Changing a nanobody's loops against a Micrococcus endonuclease

The surface this nanobody covered on its target, an endonuclease from Micrococcus, was a stretch of beta strands and adjoining loops. Valines, leucines and a phenylalanine made up much of the strand surface, alongside several polar and charged side chains.

Target sequence: MERNWRGAGGELDLVALHDGWWVAVEVKTRSGLGFGDPFEAIGPRKLARLHRLMRQWHAQSGIARREEPWRVDAVAVLVVPGEAPRFDLLTDVRP

Starting nanobody: QVQLQESGGGLVQPGGSLRLSCAASGTTSSILFMGWYRQAPGKERELVASILLDDLTNYAESVEGRFTISRDNVKNTLYLQMNSLKPEDTAMYYCRDLYTDSWGQGTQVTVSS

The structures were modeled, so read every effect on binding as computed rather than measured. Numbering is sequential along each chain, without an antibody scheme. Each step was made on the working design, meaning the best one so far, and compared with it.

In step 1, once p.Ser30Ile/p.Asp54Ile was introduced, the predicted interaction weakened. Two polar side chains, in CDR1 and CDR2, became hydrophobic. Neither the starting nanobody nor this variant could be placed reliably on the target, so contacts offered no explanation.

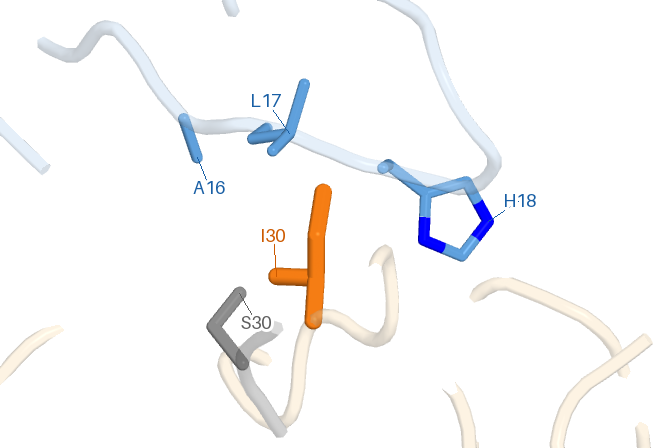
The p.Ser30Ile change, with the old side chain gray, the new one orange, and target Ala16, Leu17 and His18 blue. Only one of the repeated predictions is pictured each time, with dashes for its possible hydrogen bonds; a bond that most other predictions lack is treated as absent in the text.

What p.Leu52Val/p.Leu53Met/p.Tyr99Glu did to modeled binding in step 2 was weaken it. It reshaped two hydrophobic CDR2 residues and replaced a CDR3 ring with an acid, and the binding mode remained uncertain.

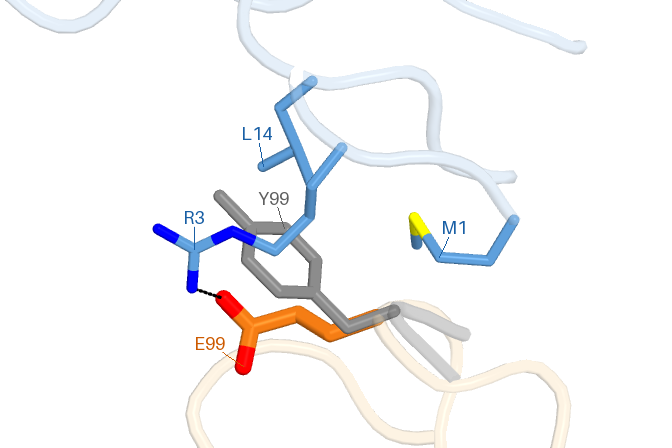
The p.Tyr99Glu change with target Met1, Arg3 and Leu14, the old binder overlaid on the new pose.

With p.Thr27His/p.Leu52Tyr in place at step 3, the target was predicted to be engaged less well than by the working design. Adding a ring to both CDR1 and CDR2 produced no dependable placement.

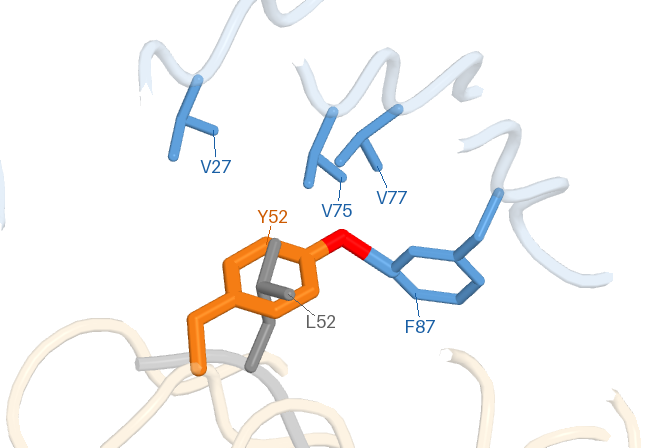
The p.Leu52Tyr change with target Val27, Val75, Val77 and Phe87.

In step 4, p.Thr27Phe/p.Leu52Ser appeared to impair computed binding. The same positions received a large hydrophobe and a small polar residue, respectively, again without interpretable contacts.

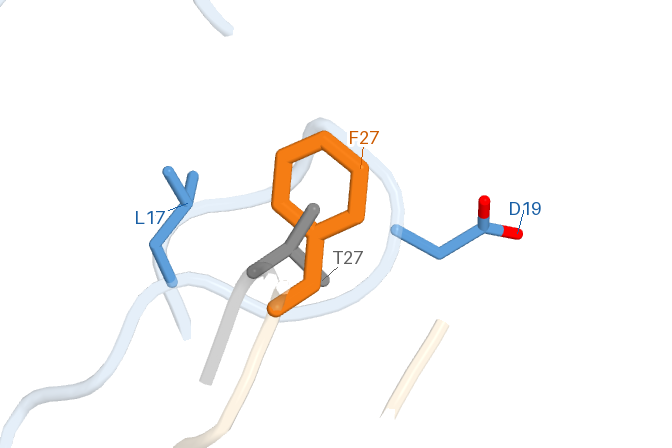
The p.Thr27Phe change with target Leu17 and Asp19, the old binder overlaid on the new pose.

Step 5, p.Ser30Phe/p.Leu32Tyr/p.Ser50Arg: predicted binding deteriorated. Two aromatics in CDR1 and a positive charge in CDR2 left the orientation unresolved, and the starting sequence remained the working design.

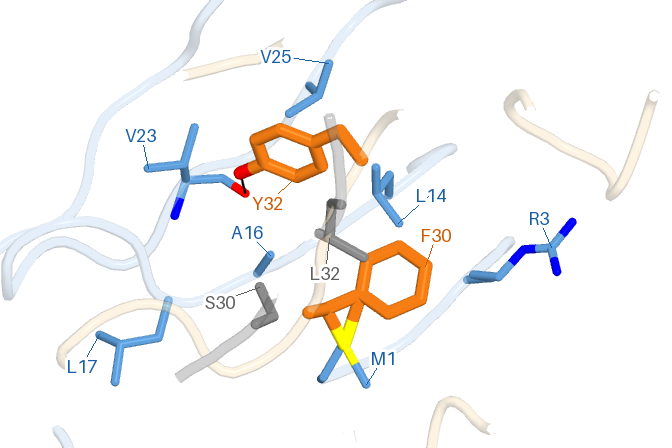
The p.Ser30Phe/p.Leu32Tyr changes with target Met1, Leu14, Ala16 and Val25.

For the p.Ser30Ile/p.Leu53Tyr variant of step 6, the interface was predicted to bind far better, and both changes were kept. The nanobody now had a defined position. Its Tyr53, in CDR2, lay against target Arg3, Leu14 and Val27 and made a backbone hydrogen bond to Arg3. A broad ring can cover both aliphatic residues and an arginine's long stem, which may explain the fit. Binder Ile30 had no consistent contact and had not rescued step 1, so Tyr53 seemed the likelier contributor, although it was never tested alone.

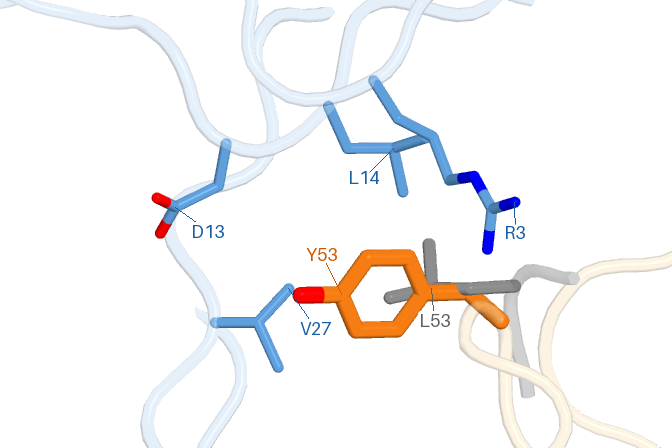
The p.Leu53Tyr change with target Arg3, Asp13, Leu14 and Val27.

Once p.Ile31Leu/p.Leu32Ile was introduced in step 7, the modeled interaction weakened sharply. In CDR1, Ile31 had made no lasting contact, while Leu32 had rested on target Met1 and Leu14. Afterward, the nanobody had no reliable placement. Both changes only moved a side-chain branch, so the loop may have been sensitive to shape.

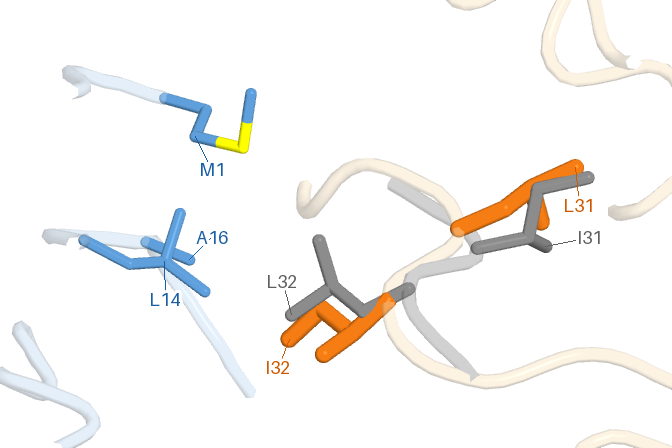
The p.Ile31Leu/p.Leu32Ile changes with target Met1, Leu14 and Ala16.

What p.Leu32Ile/p.Phe33Leu did in step 8 was weaken predicted binding. Binder residue 32 moved from target Met1 and Leu14 to Val25. Binder Phe33 had spanned target Val27, Val75 and Phe87, whereas the smaller leucine reached only Phe87. Binder Leu52 also lost target Val77. Thinner hydrophobic coverage plausibly caused the decline in this background.

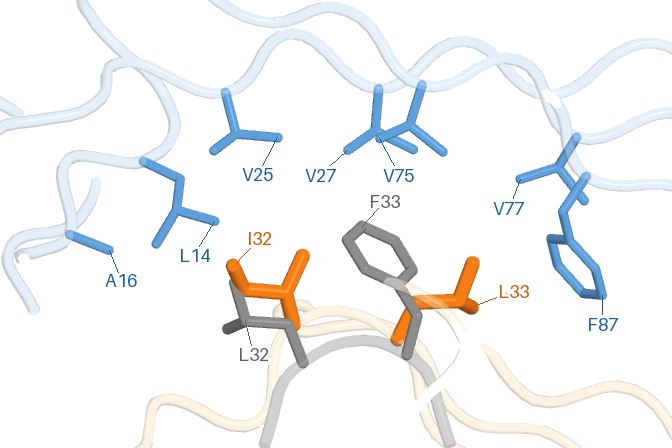
The p.Leu32Ile/p.Phe33Leu changes with target Leu14, Val25, Val27, Val75 and Phe87.

With p.Leu52Phe/p.Tyr53Asn in place at step 9, predicted engagement was far worse than for the working design. Binder Leu52 had sat on target Val77, and Tyr53 on target Arg3, Leu14 and Val27, but the variant had no trustworthy pose. Either crowding at 52 or exchanging the ring at 53 for a short amide could have been responsible.

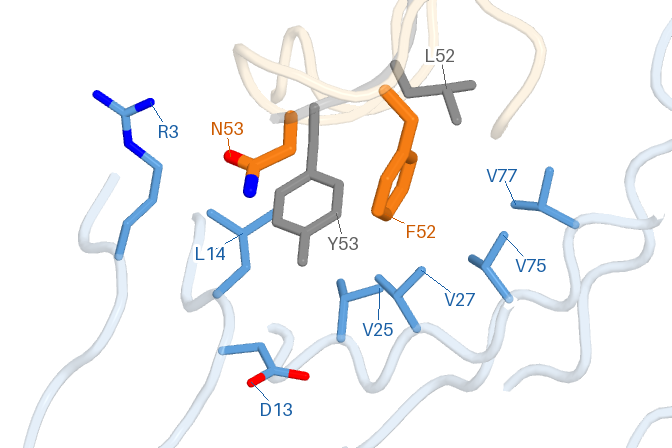
The p.Leu52Phe/p.Tyr53Asn changes with target Arg3, Leu14, Val27 and Val77.

In step 10, p.Tyr53Gln/p.Tyr99Met appeared to impair modeled binding severely. Beyond the Tyr53 contacts, binder Tyr99 had nestled against target His18, Val25, Val75, Phe87 and Leu89 while hydrogen bonding to Asp73. Methionine is hydrophobic but offers neither ring nor hydroxyl. With both tyrosines replaced by flexible chains, the defined binding mode disappeared.

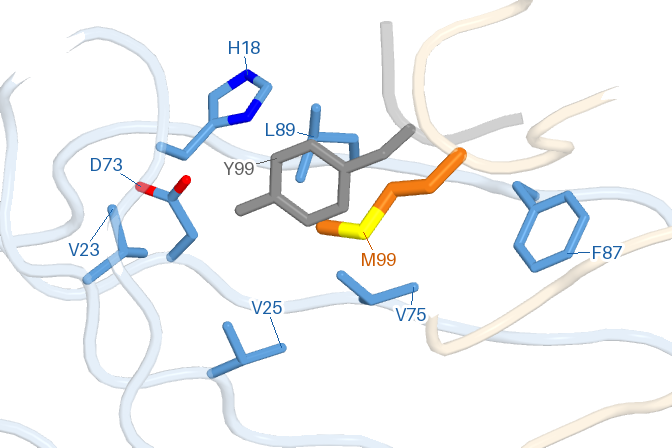
The p.Tyr99Met change with target His18, Asp73, Val75, Phe87 and Leu89.

Step 11, p.Ile30Tyr/p.Leu52Trp: computed binding deteriorated greatly. Binder Ile30 had lacked a regular partner, and Leu52 had touched target Val77. Two bulky aromatics may have been more than the interface could accommodate, though the new arrangement was too uncertain to show a clash.

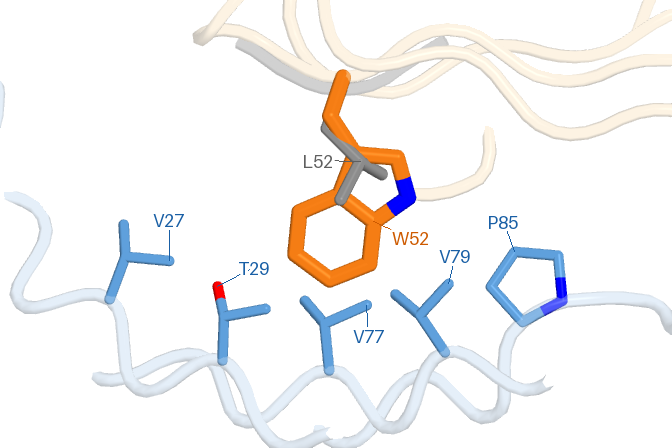
The p.Leu52Trp change with target Val27, Val77, Val79 and Pro85, the variant overlaid on the earlier pose.

For the p.Thr27Val/p.Tyr99Glu variant of step 12, the interface was expected to bind far worse, and no clear pose emerged. Valine lacked the hydroxyl of binder Thr27, which had hydrogen bonded to target Asp19. In the earlier orientation, Glu99 would have put a negative charge among hydrophobic residues and beside target Asp73. Either could have been costly.

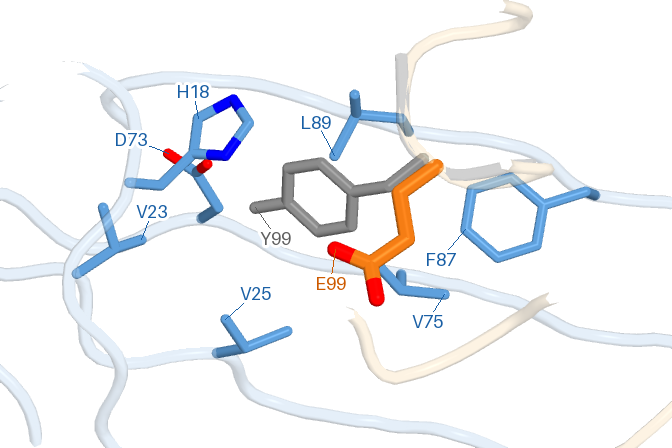
The p.Tyr99Glu change with target His18, Asp73 and Phe87, the variant overlaid on the earlier pose.

Once p.Ser50Arg/p.Asp54Ala/p.Tyr99Arg was introduced in step 13, the predicted interaction became much weaker and its geometry unreliable. Binder Ser50 had lain against target Pro85, and Asp54 had only grazed target Arg3. Arg99 might in principle have paired with target Asp73, but long charged chains at 50 and 99 probably suited their largely nonpolar surroundings poorly.

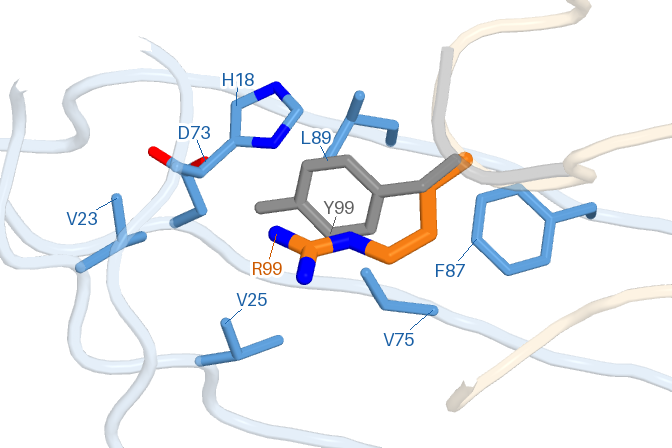
The p.Tyr99Arg change with target Asp73, Val75 and Phe87, the variant overlaid on the earlier pose.

What p.Leu32Ile/p.Leu56Lys/p.Leu98Tyr did in step 14 was strengthen predicted binding, and all three entered the working design. Binder Ile32 kept target Leu14 and exchanged Met1 for Val25. In CDR3, Tyr98 covered target Pro85 as well as the Phe87 that leucine had reached, consistent with the way aromatic rings stack on proline. Binder Leu56 had merely brushed target Val79, and Lys56 found no stable partner.

Elsewhere, binder Ile30 gained target Ala16, and Phe33 gained target Val77 and Pro85, which binder Leu52 and Ser50 respectively gave up. Binder Asn58 lost its hydrogen bond to the backbone of target Glu83. No single change could be credited for this rearrangement.

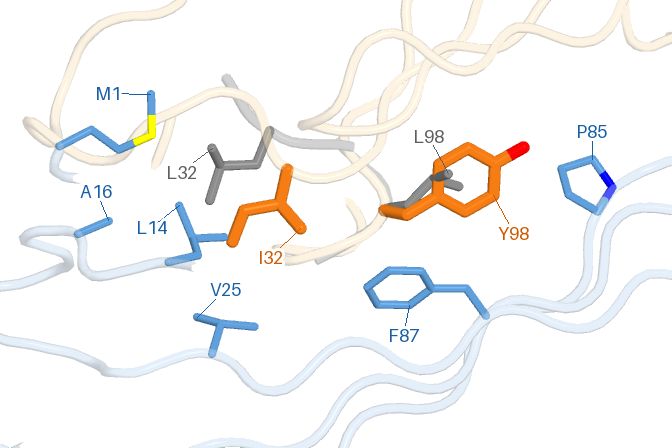
The p.Leu32Ile/p.Leu98Tyr changes with target Leu14, Val25, Pro85 and Phe87.

With p.Ile30Ser/p.Tyr99Phe in place at step 15, modeled engagement was far worse than for the working design, with no settled pose. Binder Ile30 had contacted target Ala16. Binder Tyr99 had lain against target His18, Val75, Phe87 and Leu89 and hydrogen bonded to target Arg71 and Asp73. Phenylalanine kept the ring without the hydroxyl, suggesting that those bonds mattered, but losing the hydrophobe at 30 could also explain the result.

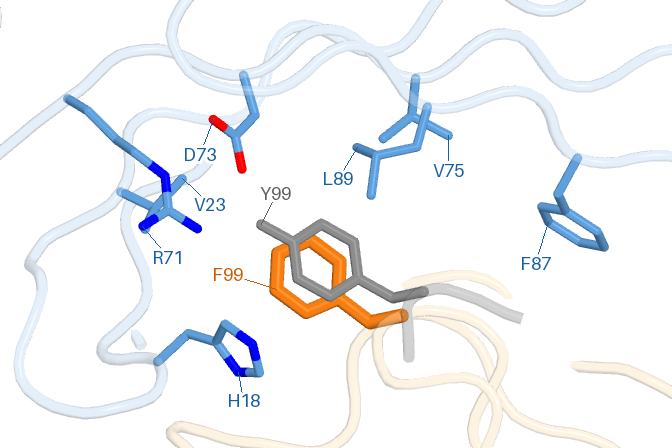
The p.Tyr99Phe change with target His18, Arg71, Asp73 and Phe87.

In step 16, p.Phe33Leu/p.Thr100Ser appeared to improve computed binding, and both changes were retained. Binder Leu33 held target Pro85 and Phe87 but released Val77, and Ser100 lost threonine's faint contact with target His18. Binder Ile30 gained target Val23 and Val25, and Ile32 gained target Val27, while Tyr53 stopped packing against target Arg3. The smaller residues may have let CDR1 settle onto the valines. Since Ile32 with Leu33 had fared worse in step 8, the benefit probably depended on other residues, perhaps binder Tyr98.

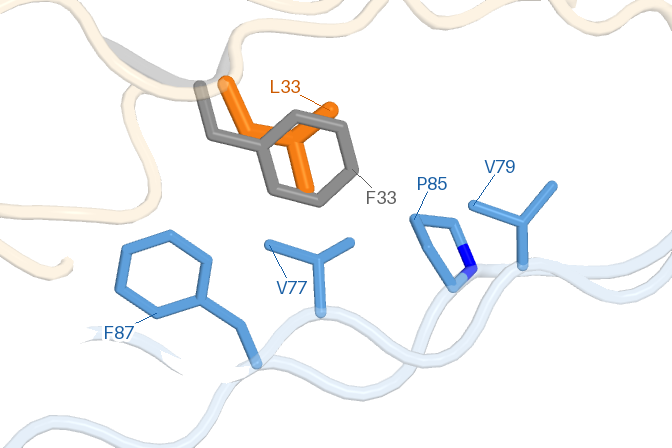
The p.Phe33Leu change with target Val77, Val79, Pro85 and Phe87.

The best design overall was that of step 16, carrying p.Ser30Ile/p.Leu32Ile/p.Phe33Leu/p.Leu53Tyr/p.Leu56Lys/p.Leu98Tyr/p.Thr100Ser. It was predicted to bind far better than the start, with moderate confidence in the modeled interface.

Final sequence: QVQLQESGGGLVQPGGSLRLSCAASGTTSIIILMGWYRQAPGKERELVASILYDDKTNYAESVEGRFTISRDNVKNTLYLQMNSLKPEDTAMYYCRDYYSDSWGQGTQVTVSS

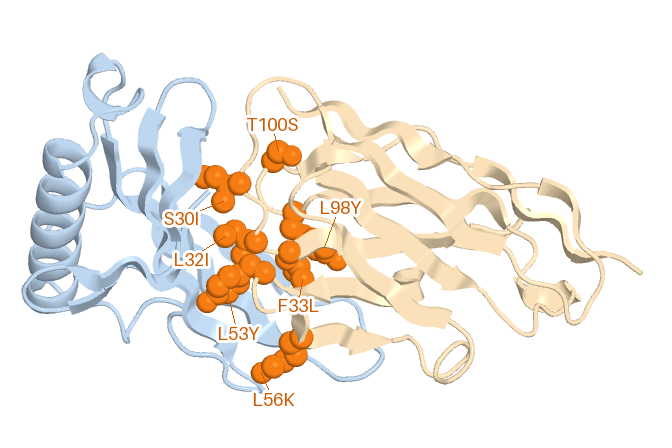
The whole final complex, with the target pale blue, the binder pale orange, and side chains that differ from the start as orange spheres.

For this target, the predictions favored branched hydrophobes at binder positions 30, 32 and 33, together covering target Leu14, Val23, Val25, Val27, Pro85 and Phe87. They also favored three tyrosines: at 53 beside target Arg3 and Val27, at 98 over target Pro85 and Phe87, and at 99, where packing came with hydrogen bonds to target Arg71 and Asp73. Around these, the final model had binder Leu52 back on target Val77, framework Tyr37 and Leu47 against the target loop around Ala84, and hydrogen bonds from binder Thr27 to target Asp19 and from binder Asn58 to that loop's backbone.

The predictions disfavored every variant that replaced binder Tyr53, Tyr99, Leu52 or Thr27, or put arginine at 50. Those changes always came with others, so the preference was for a combination: closely fitted aliphatic side chains over the strands, and tyrosines where the hydrophobic surface met polar groups.